Side-chain replacements in a minibinder against a periplasmic heavy metal sensor

The target is a periplasmic heavy metal sensor from an Acidobacteriota bacterium.

Target sequence: MIAPVAFLTLMLGVAPTLRAQPRTGPPDAPGPRAKREGAVTPAEIQRLFDAYVVMQSQEAVGVGEEQYPRFLTRLRALQDARRRGQVERTRILLELRRLTRDQETPLDEAAIRAQLKALDEAEARAANEIKLARDGLDQVMDPRQQARFRLFEEQMERRKVELLMRARQSTLRQRDRF

Starting binder: MEDRSIELLLKYAEEGDFPKFLKELKKFLMEEFPEVFPNLEPVREFIKELFKDYPPNAEDLIDEEIDEWEEEE

Folding the sequences together gives this model.
């Protein structure tokens, strides 16, 4: 999975001091209700990259105009299957973090075991849903287009990594200028 | 509010409307990451990197759109 949290953290390494300043959350709000105005979540970053993939996909794969609606429907289904799997996995990992973060007595081992089992089951479901969606996408492409799509996906993942690294370096340089 | 920007980006991507996609992407970048994108120059560079492979000739289209935004501003 893309590390949107890591990307967001790197980008926001500057933001915790600047991005939230114009709208310091009201002091009377209980807890850290200070929703960072304009803060981008990991899910939003993933959906942004999904849109970026869609924008380039027709040219990259060589999909004809009459073929494109079916291709797009199946590509979106694949993206949705991946996103659903990641959301479910993240939810379970956050619960595991909560169950293990607090060094309080007592460690709830039964809850941890239940969440570990839920994680294994969620990963199996996600793998199956993703495989079905990929098979469905392959059904609307000829073998050359299928190969181009695999190569396109690899290029997009490399592009994401390169952009995250550049954004990290740009953020650090802006901070150093102080 | 960030959900609305992402929804529009997806809509324009599905429609193949590159100019509208670029304009909404610029808005998103400058609003959400203002320290990284304080003006159109780093936006131009970033968008060119995003689209260096596809579509073909994207760099020229990107320059045309951003130049129009500067003239319209």
């Amino acid at each position: 999975m893309i590390a949107p949290v890591a990307f967001l953290t790197l980008m926001l390494g500057v933001a915790p001091t600047l991005r939230a300043q114009p709208r310091t959350g009201p002091p009377d709000a209980p807890g850290p209700r200070a929703k960072r105005e304009g803060a981008v979540t990991p899910a939003e970053i993933q959906r942004l990259f999904d849109a970026y993939v869609v924008m380039q996909s027709q040219e990259a794969v060589g999909v004809g105009e009459e073929q494109y609606p079916r291709f797009l429907t199946r590509l979106r289904a694949l993206q949705d299957a991946r996103r659903r799997g990641q959301v479910e996995r993240t939810r379970i990992l956050l619960e595991l973090r909560r169950l293990t973060r607090d060094q309080e007595t007592p460690l709830d081992e039964a809850a941890i075991r239940a969440q570990l089992k839920a994680l294994d089951e969620a990963e199996a479901r996600a793998a199956n849903e993703i495989k079905l969606a990929r098979d469905g996408l392959d059904q609307v492409m000829d073998p050359r287009q299928q190969a181009r799509f695999r190569l396109f996906e690899e290029q997009m993942e490399r592009r994401k990594v390169e952009l995250l690294m550049r954004a990290r370096q740009s953020t650090l340089r802006q901070r150093d200028r102080f | 509010m960030e959900d609305r920007s992402i929804e529009l980006l997806l809509k324009y991507a599905e429609e193949g409307d590159f100019p509208k996609f670029l304009k909404e992407l610029k808005k998103f970048l400058m609003e959400e990451f203002p320290e990284v994108f304080p003006n159109l120059e780093p936006v131009r560079e970033f968008i060119k990197e995003l689209f260096k492979d596809y579509p073909p000739n994207a760099e020229d289209l990107i320059d045309e759109e951003i130049d129009e935004w500067e003239e319209e501003e």

Every structure, and every gain, loss or tie described here, was estimated by computation rather than measured.

Mutant 1. Y54G removed a binder loop side chain that rested against target Gln56 and Ala60. The verdict was a probably worse binder than the baseline, the starting design. No reliable binding pose emerged. Glycine offers no side chain for packing and may also have loosened the loop.

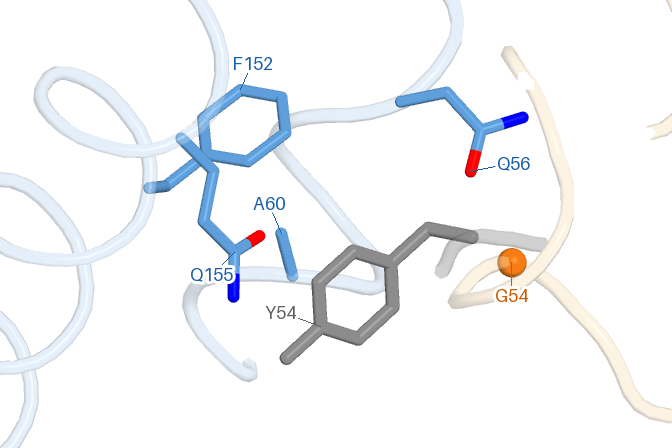
Y54G beside target Gln56 and Ala60, with the old side chain gray, the new one orange and target residues blue. The close-ups each come from a single predicted structure, whose polar contacts are dashed; the description keeps to bonds found in a majority of the models.

Mutant 2. D3H/L50M/Y54I replaced Asp3 in helix 1, which paired with target Arg47 near like-charged Glu44; Leu50 in helix 3, which met target Tyr52 through packing and a backbone hydrogen bond; and Tyr54 again. For binding, the combination was predicted to be harmful. Its placement was uncertain, and the lost salt bridge and altered packing were both plausible causes.

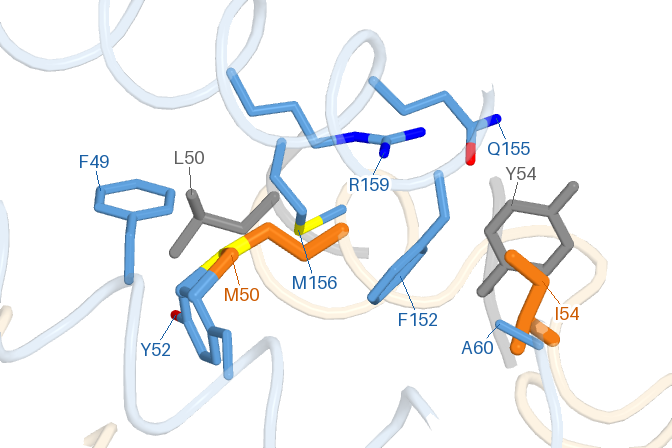
Y54I and L50M near target Tyr52, Ala60 and Met156.

Mutant 3. I6Q/A13D changed helix 1, where Ile6 lay against target Arg47 and Ala13 against target Ala51, Val54 and Met55. If tested, this mutant should come out far behind the baseline. It had no dependable pose. Burying aspartate against a nonpolar patch was probably costly, although Gln6 may have contributed.

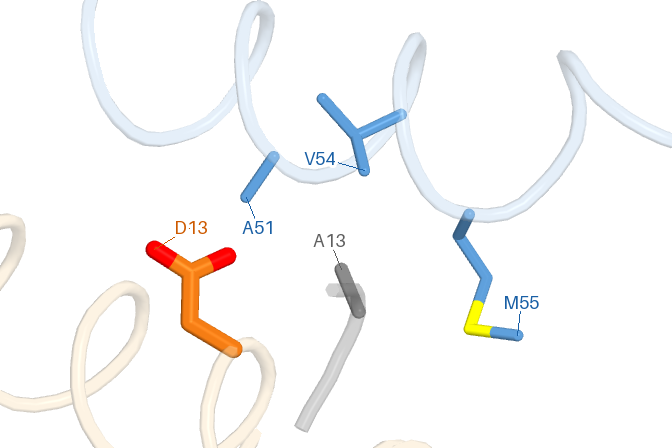
A13D, overlaid on the earlier pose, with target Ala51, Val54 and Met55.

Mutant 4. P34M replaced a loop proline that made no consistent target contact. Against the baseline, the mutant lost on predicted affinity. Its pose was unresolved, and contacts did not explain the loss; proline's rigidity may have helped shape the loop.

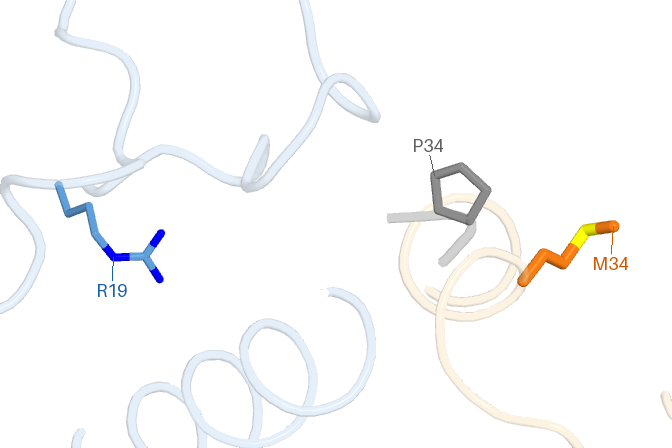
P34M with target Arg19.

Mutant 5. I6F put an aromatic ring in place of the isoleucine touching target Arg47. Given this replacement, the mutant was expected to fall far short of the baseline in binding. No convincing complex was obtained, perhaps because the ring was too bulky for the site.

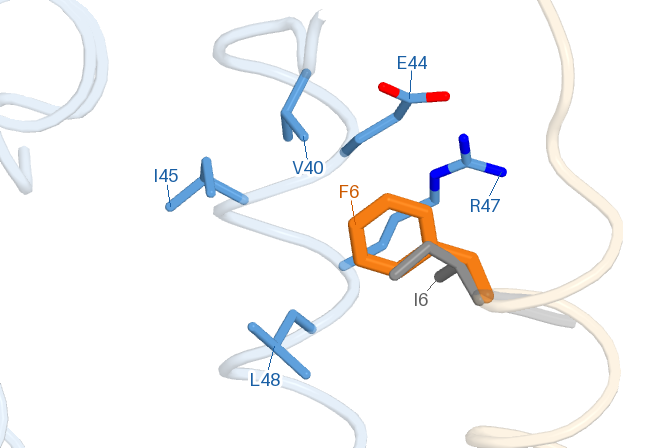
I6F, overlaid on the earlier pose, with target Glu44, Arg47 and Leu48.

Mutant 6. L9Y/F21G/L25K altered helices 1 and 2. Leu9 had grazed target Leu48 and Ala51, Phe21 had pressed against target Ala51 and Met55, and Leu25 had brushed target Leu48. Predicted affinity was severely compromised, and the binder could not be placed reliably. Removing a ring and adding a charge among nonpolar residues may have disrupted both interface and fold.

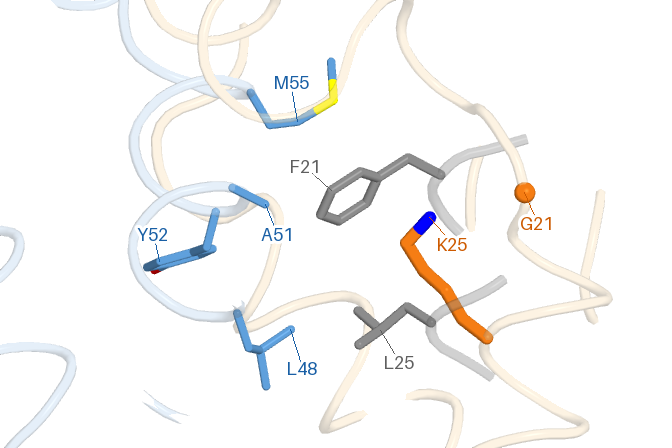
F21G and L25K, overlaid on the earlier pose, with target Leu48, Ala51 and Met55.

Mutant 7. F33M replaced a loop phenylalanine that contacted target Met11 and Val40. The result was probably a better binder, and it became the baseline. The pose shifted: Met33 kept target Val40 and reached Ile45, Leu163 and Ala167, while binder Phe21 gained target Tyr52 and binder Leu25 settled onto target Leu48. Contacts with target Met11 disappeared, and binder Glu32 took Asp3's place near target Glu44. Flexible methionine apparently fitted a nonpolar recess that the rigid ring had not reached.

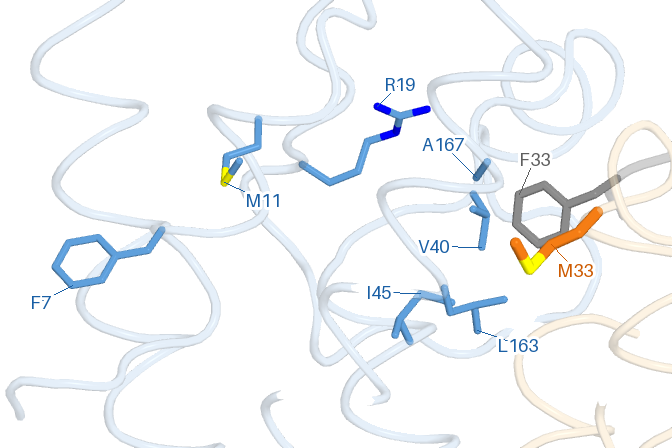
F33M among target Met11, Val40, Ile45, Leu163 and Ala167.

Mutant 8. F18L shortened a helix 2 residue that now only skimmed target Met55. For binding, the replacement was predicted to be very harmful, and it left no trustworthy pose. So light a contact hardly explained this; the ring may have supported the binder's own core.

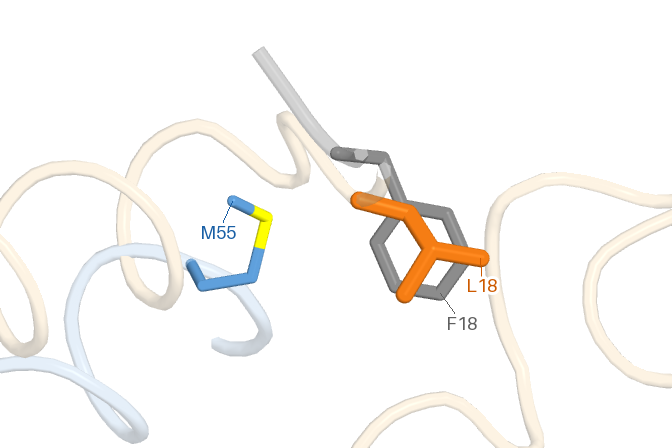
F18L, overlaid on the earlier pose, with target Met55.

Mutant 9. I6L exchanged the isoleucine against target Arg47 for its isomer. If tested, the mutant should come out far ahead of the baseline, and it was carried forward. Leu6 contacted target Glu44, Arg47 and Leu48. Binder Glu49 formed a salt bridge with target Arg159, although binder Leu50 lost its backbone hydrogen bond to that arginine and binder Glu14 left target Leu72. Leucine branches farther from the backbone and favors helices, so it probably filled the site better without phenylalanine's bulk.

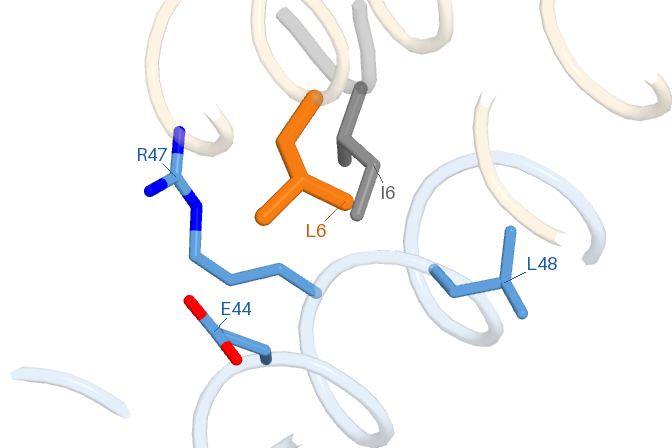
I6L with target Glu44, Arg47 and Leu48.

Mutant 10. E7A truncated a helix 1 glutamate that had originally paired with target Arg47 but now merely brushed it. The mutant roughly tied the baseline on predicted affinity and was not kept. Ala7 made similarly faint contact, suggesting that the charge contributed little here.

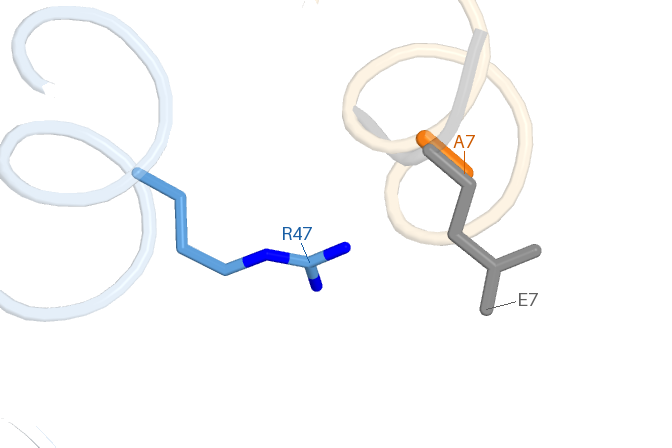
E7A beside target Arg47.

Mutant 11. E14I/P55K replaced Glu14 in helix 1, the salt-bridge partner of target Arg76, and loop residue Pro55, which had no persistent contact. The mutant was expected to fall far short of the baseline in binding. The binder moved, leaving Ile14 loosely near target Val40, Ile45, Leu164 and their neighbors, and Lys55 near target Gly38. Binder Phe18, Met33 and Glu49 lost target Met55, Ile45 and Arg159, respectively. The Arg76 bridge may have held the binder in register, though its loss was not tested alone.

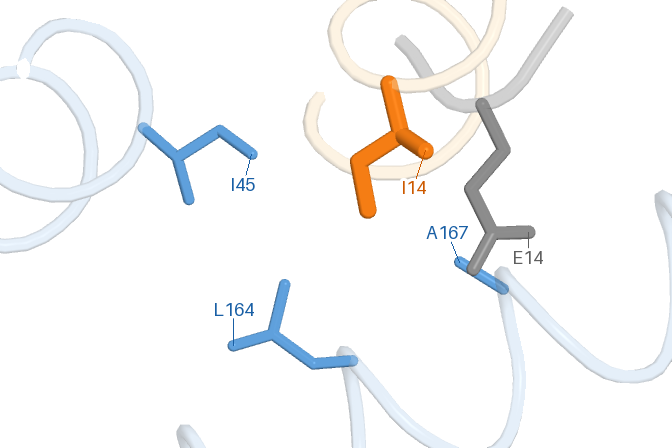
E14I with target Ile45, Leu164 and Ala167, with the old binder overlaid on the new pose.

Mutant 12. E7A/F46Y/P55K combined the replacements at peripheral Glu7 and Pro55 with a hydroxyl added to Phe46, a helix 3 residue lying against target Leu163. Predicted affinity was badly compromised. No pose was credible, and the earlier contacts offered no clear explanation.

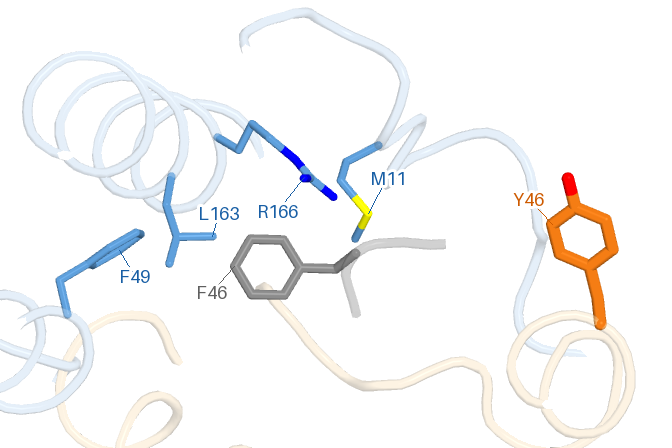
F46Y, overlaid on the earlier pose, with target Phe49, Leu163 and Arg166.

Mutant 13. E2A/E35D/F46Y removed a helix 1 charge near target Glu44, shortened a loop glutamate resting on target Gln174, and again replaced the phenylalanine against target Leu163. This was probably a better binder, and it became the baseline. Ala2 grazed target Glu44, Asp35 grazed target Ser170 and Gln174, and Tyr46 contacted target Leu163 and Arg166. Binder Leu25 and Met33 lost their packing against target Leu48 and Ile45, respectively. Relief of charge repulsion may have helped, but no single replacement could be credited.

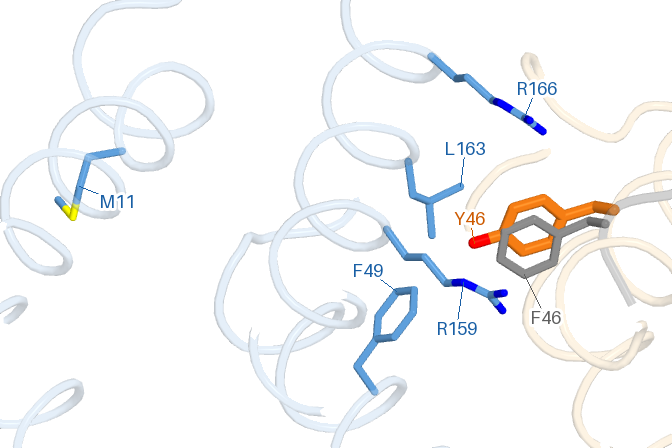
F46Y with target Arg159, Leu163 and Arg166.

Mutant 14. L6D/F28I/K52R replaced Leu6, seated against target Glu44, Arg47 and Leu48; Phe28 in helix 2, also against target Leu48; and loop residue Lys52, which skimmed target Arg159. For binding, the set was predicted to be very harmful. No reliable pose was found. Losing nonpolar cover over target Leu48 and adding an acid near Glu44 were plausible causes.

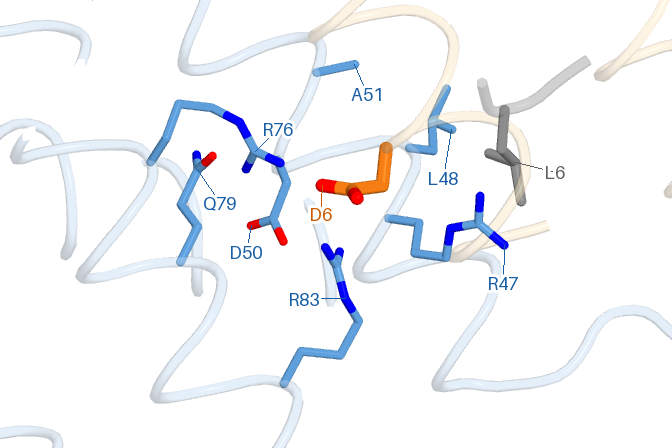
L6D, overlaid on the earlier pose, with target Arg47, Leu48 and Asp50.

Mutant 15. E7A/P55K revisited Glu7, still just brushing target Arg47, and Pro55, still without a steady partner. If tested, this mutant should come out ahead of the baseline, and both replacements were kept. Ala7 lightly touched target Arg47, and Lys55 lightly touched target Glu59. Binder Asp35 packed against target Gln174, and binder Phe51 and Tyr54 against target Met55. Binder Tyr46 lost target Arg166, and Tyr54 lost target Ala60 and a backbone hydrogen bond to Gln56. Lysine near an acid may have helped, but context evidently mattered: this sequence differed from mutant 12 only by E2A/E35D.

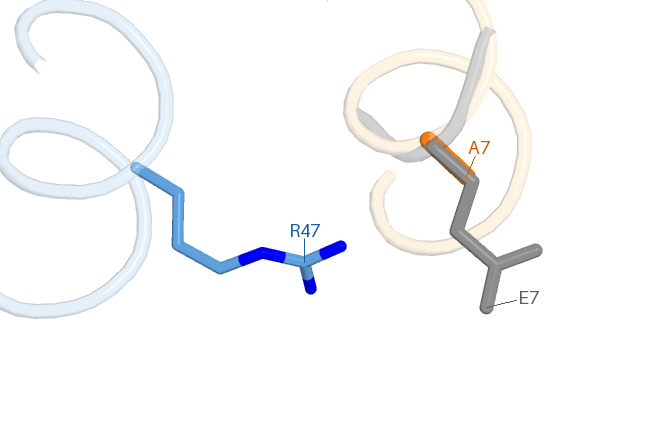
E7A next to target Arg47.

Mutant 16. L6R/E14Q/M33V changed the leucine against target Glu44, Arg47 and Leu48, the glutamate paired with target Arg76, and the methionine against target Val40, Ile45 and Leu163. Against the baseline, the mutant lost heavily on predicted affinity. Its placement was doubtful. A positive charge beside target Arg47, a missing salt bridge and a shorter reach at position 33 could each have contributed.

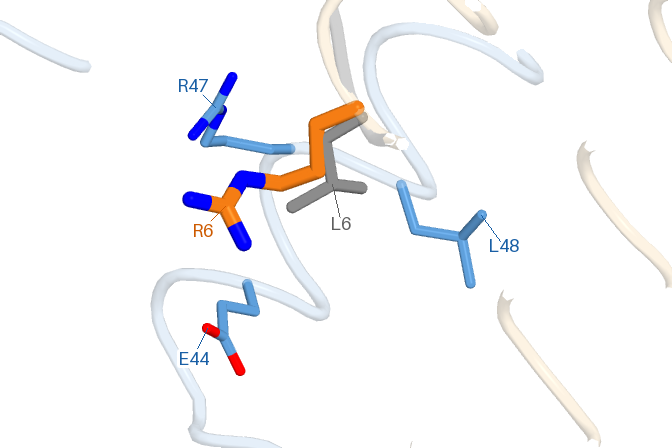
L6R, overlaid on the earlier pose, with target Glu44, Arg47 and Leu48.

Mutant 17. E32Q/M33I neutralized a helix 2 glutamate near target Glu44 and replaced the methionine touching target Val40, Ile45 and Leu163. The mutant was expected to fall far short of the baseline in binding, and it gave no dependable pose. Since removing a like charge would ordinarily help, suspicion fell on the shorter, branched isoleucine, although neither replacement was isolated.

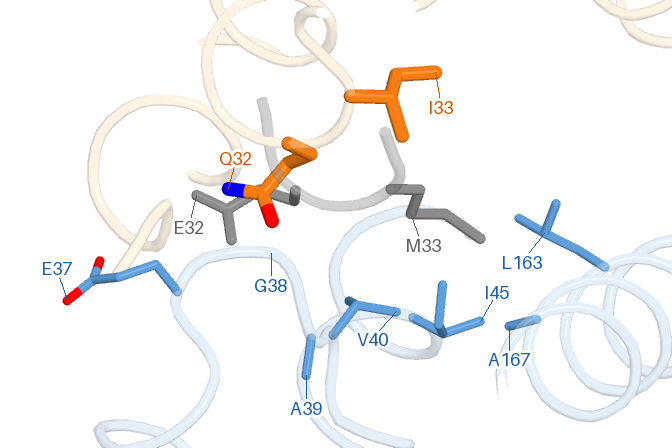
M33I and E32Q, overlaid on the earlier pose, with target Val40, Ile45 and Leu163.

The best design was mutant 15, carrying E2A/I6L/E7A/F33M/E35D/F46Y/P55K. It had a confidently modelled interface and was predicted to bind far better than the starting design.

Final binder: MADRSLALLLKYAEEGDFPKFLKELKKFLMEEMPDVFPNLEPVREYIKELFKDYKPNAEDLIDEEIDEWEEEE

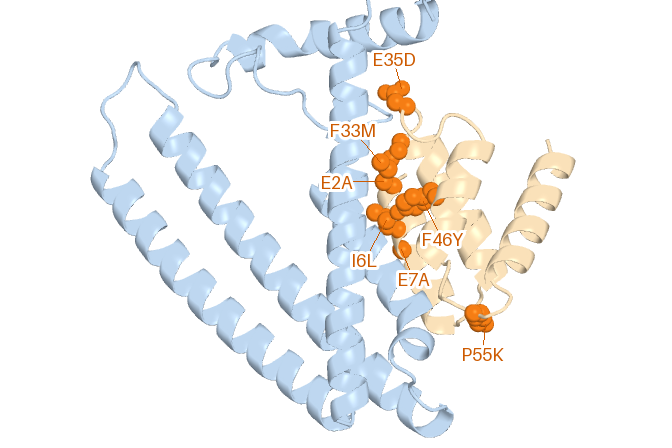
The final complex, with the target pale blue, the binder pale orange and side chains that differ from the start as orange spheres.

The predictions favor a binder that covers the target's nonpolar stretch from Val40 to Met55 with closely fitted side chains. The clearest preferences are leucine at binder position 6, against target Arg47 and Leu48, and flexible methionine at 33, against target Val40, Ile45 and Leu163. Small Ala13 and aromatic Phe18, Phe21, Phe28, Phe51 and Tyr54 on the binder extend this cover, while its Tyr46 contacts target Leu163 and hydrogen-bonds to target Tyr52. Acids at binder positions 3, 14 and 49 pair with target Arg47, Arg76 and Arg159, respectively.

The predictions disfavor phenylalanine at binder position 6, leucine at 18, methionine in place of Pro34 and glycine at 54. With less certainty, because the replacements came in groups, they also argue against polar or charged residues at 6 and 13, short branched residues at 33, and loss of the acid at 14.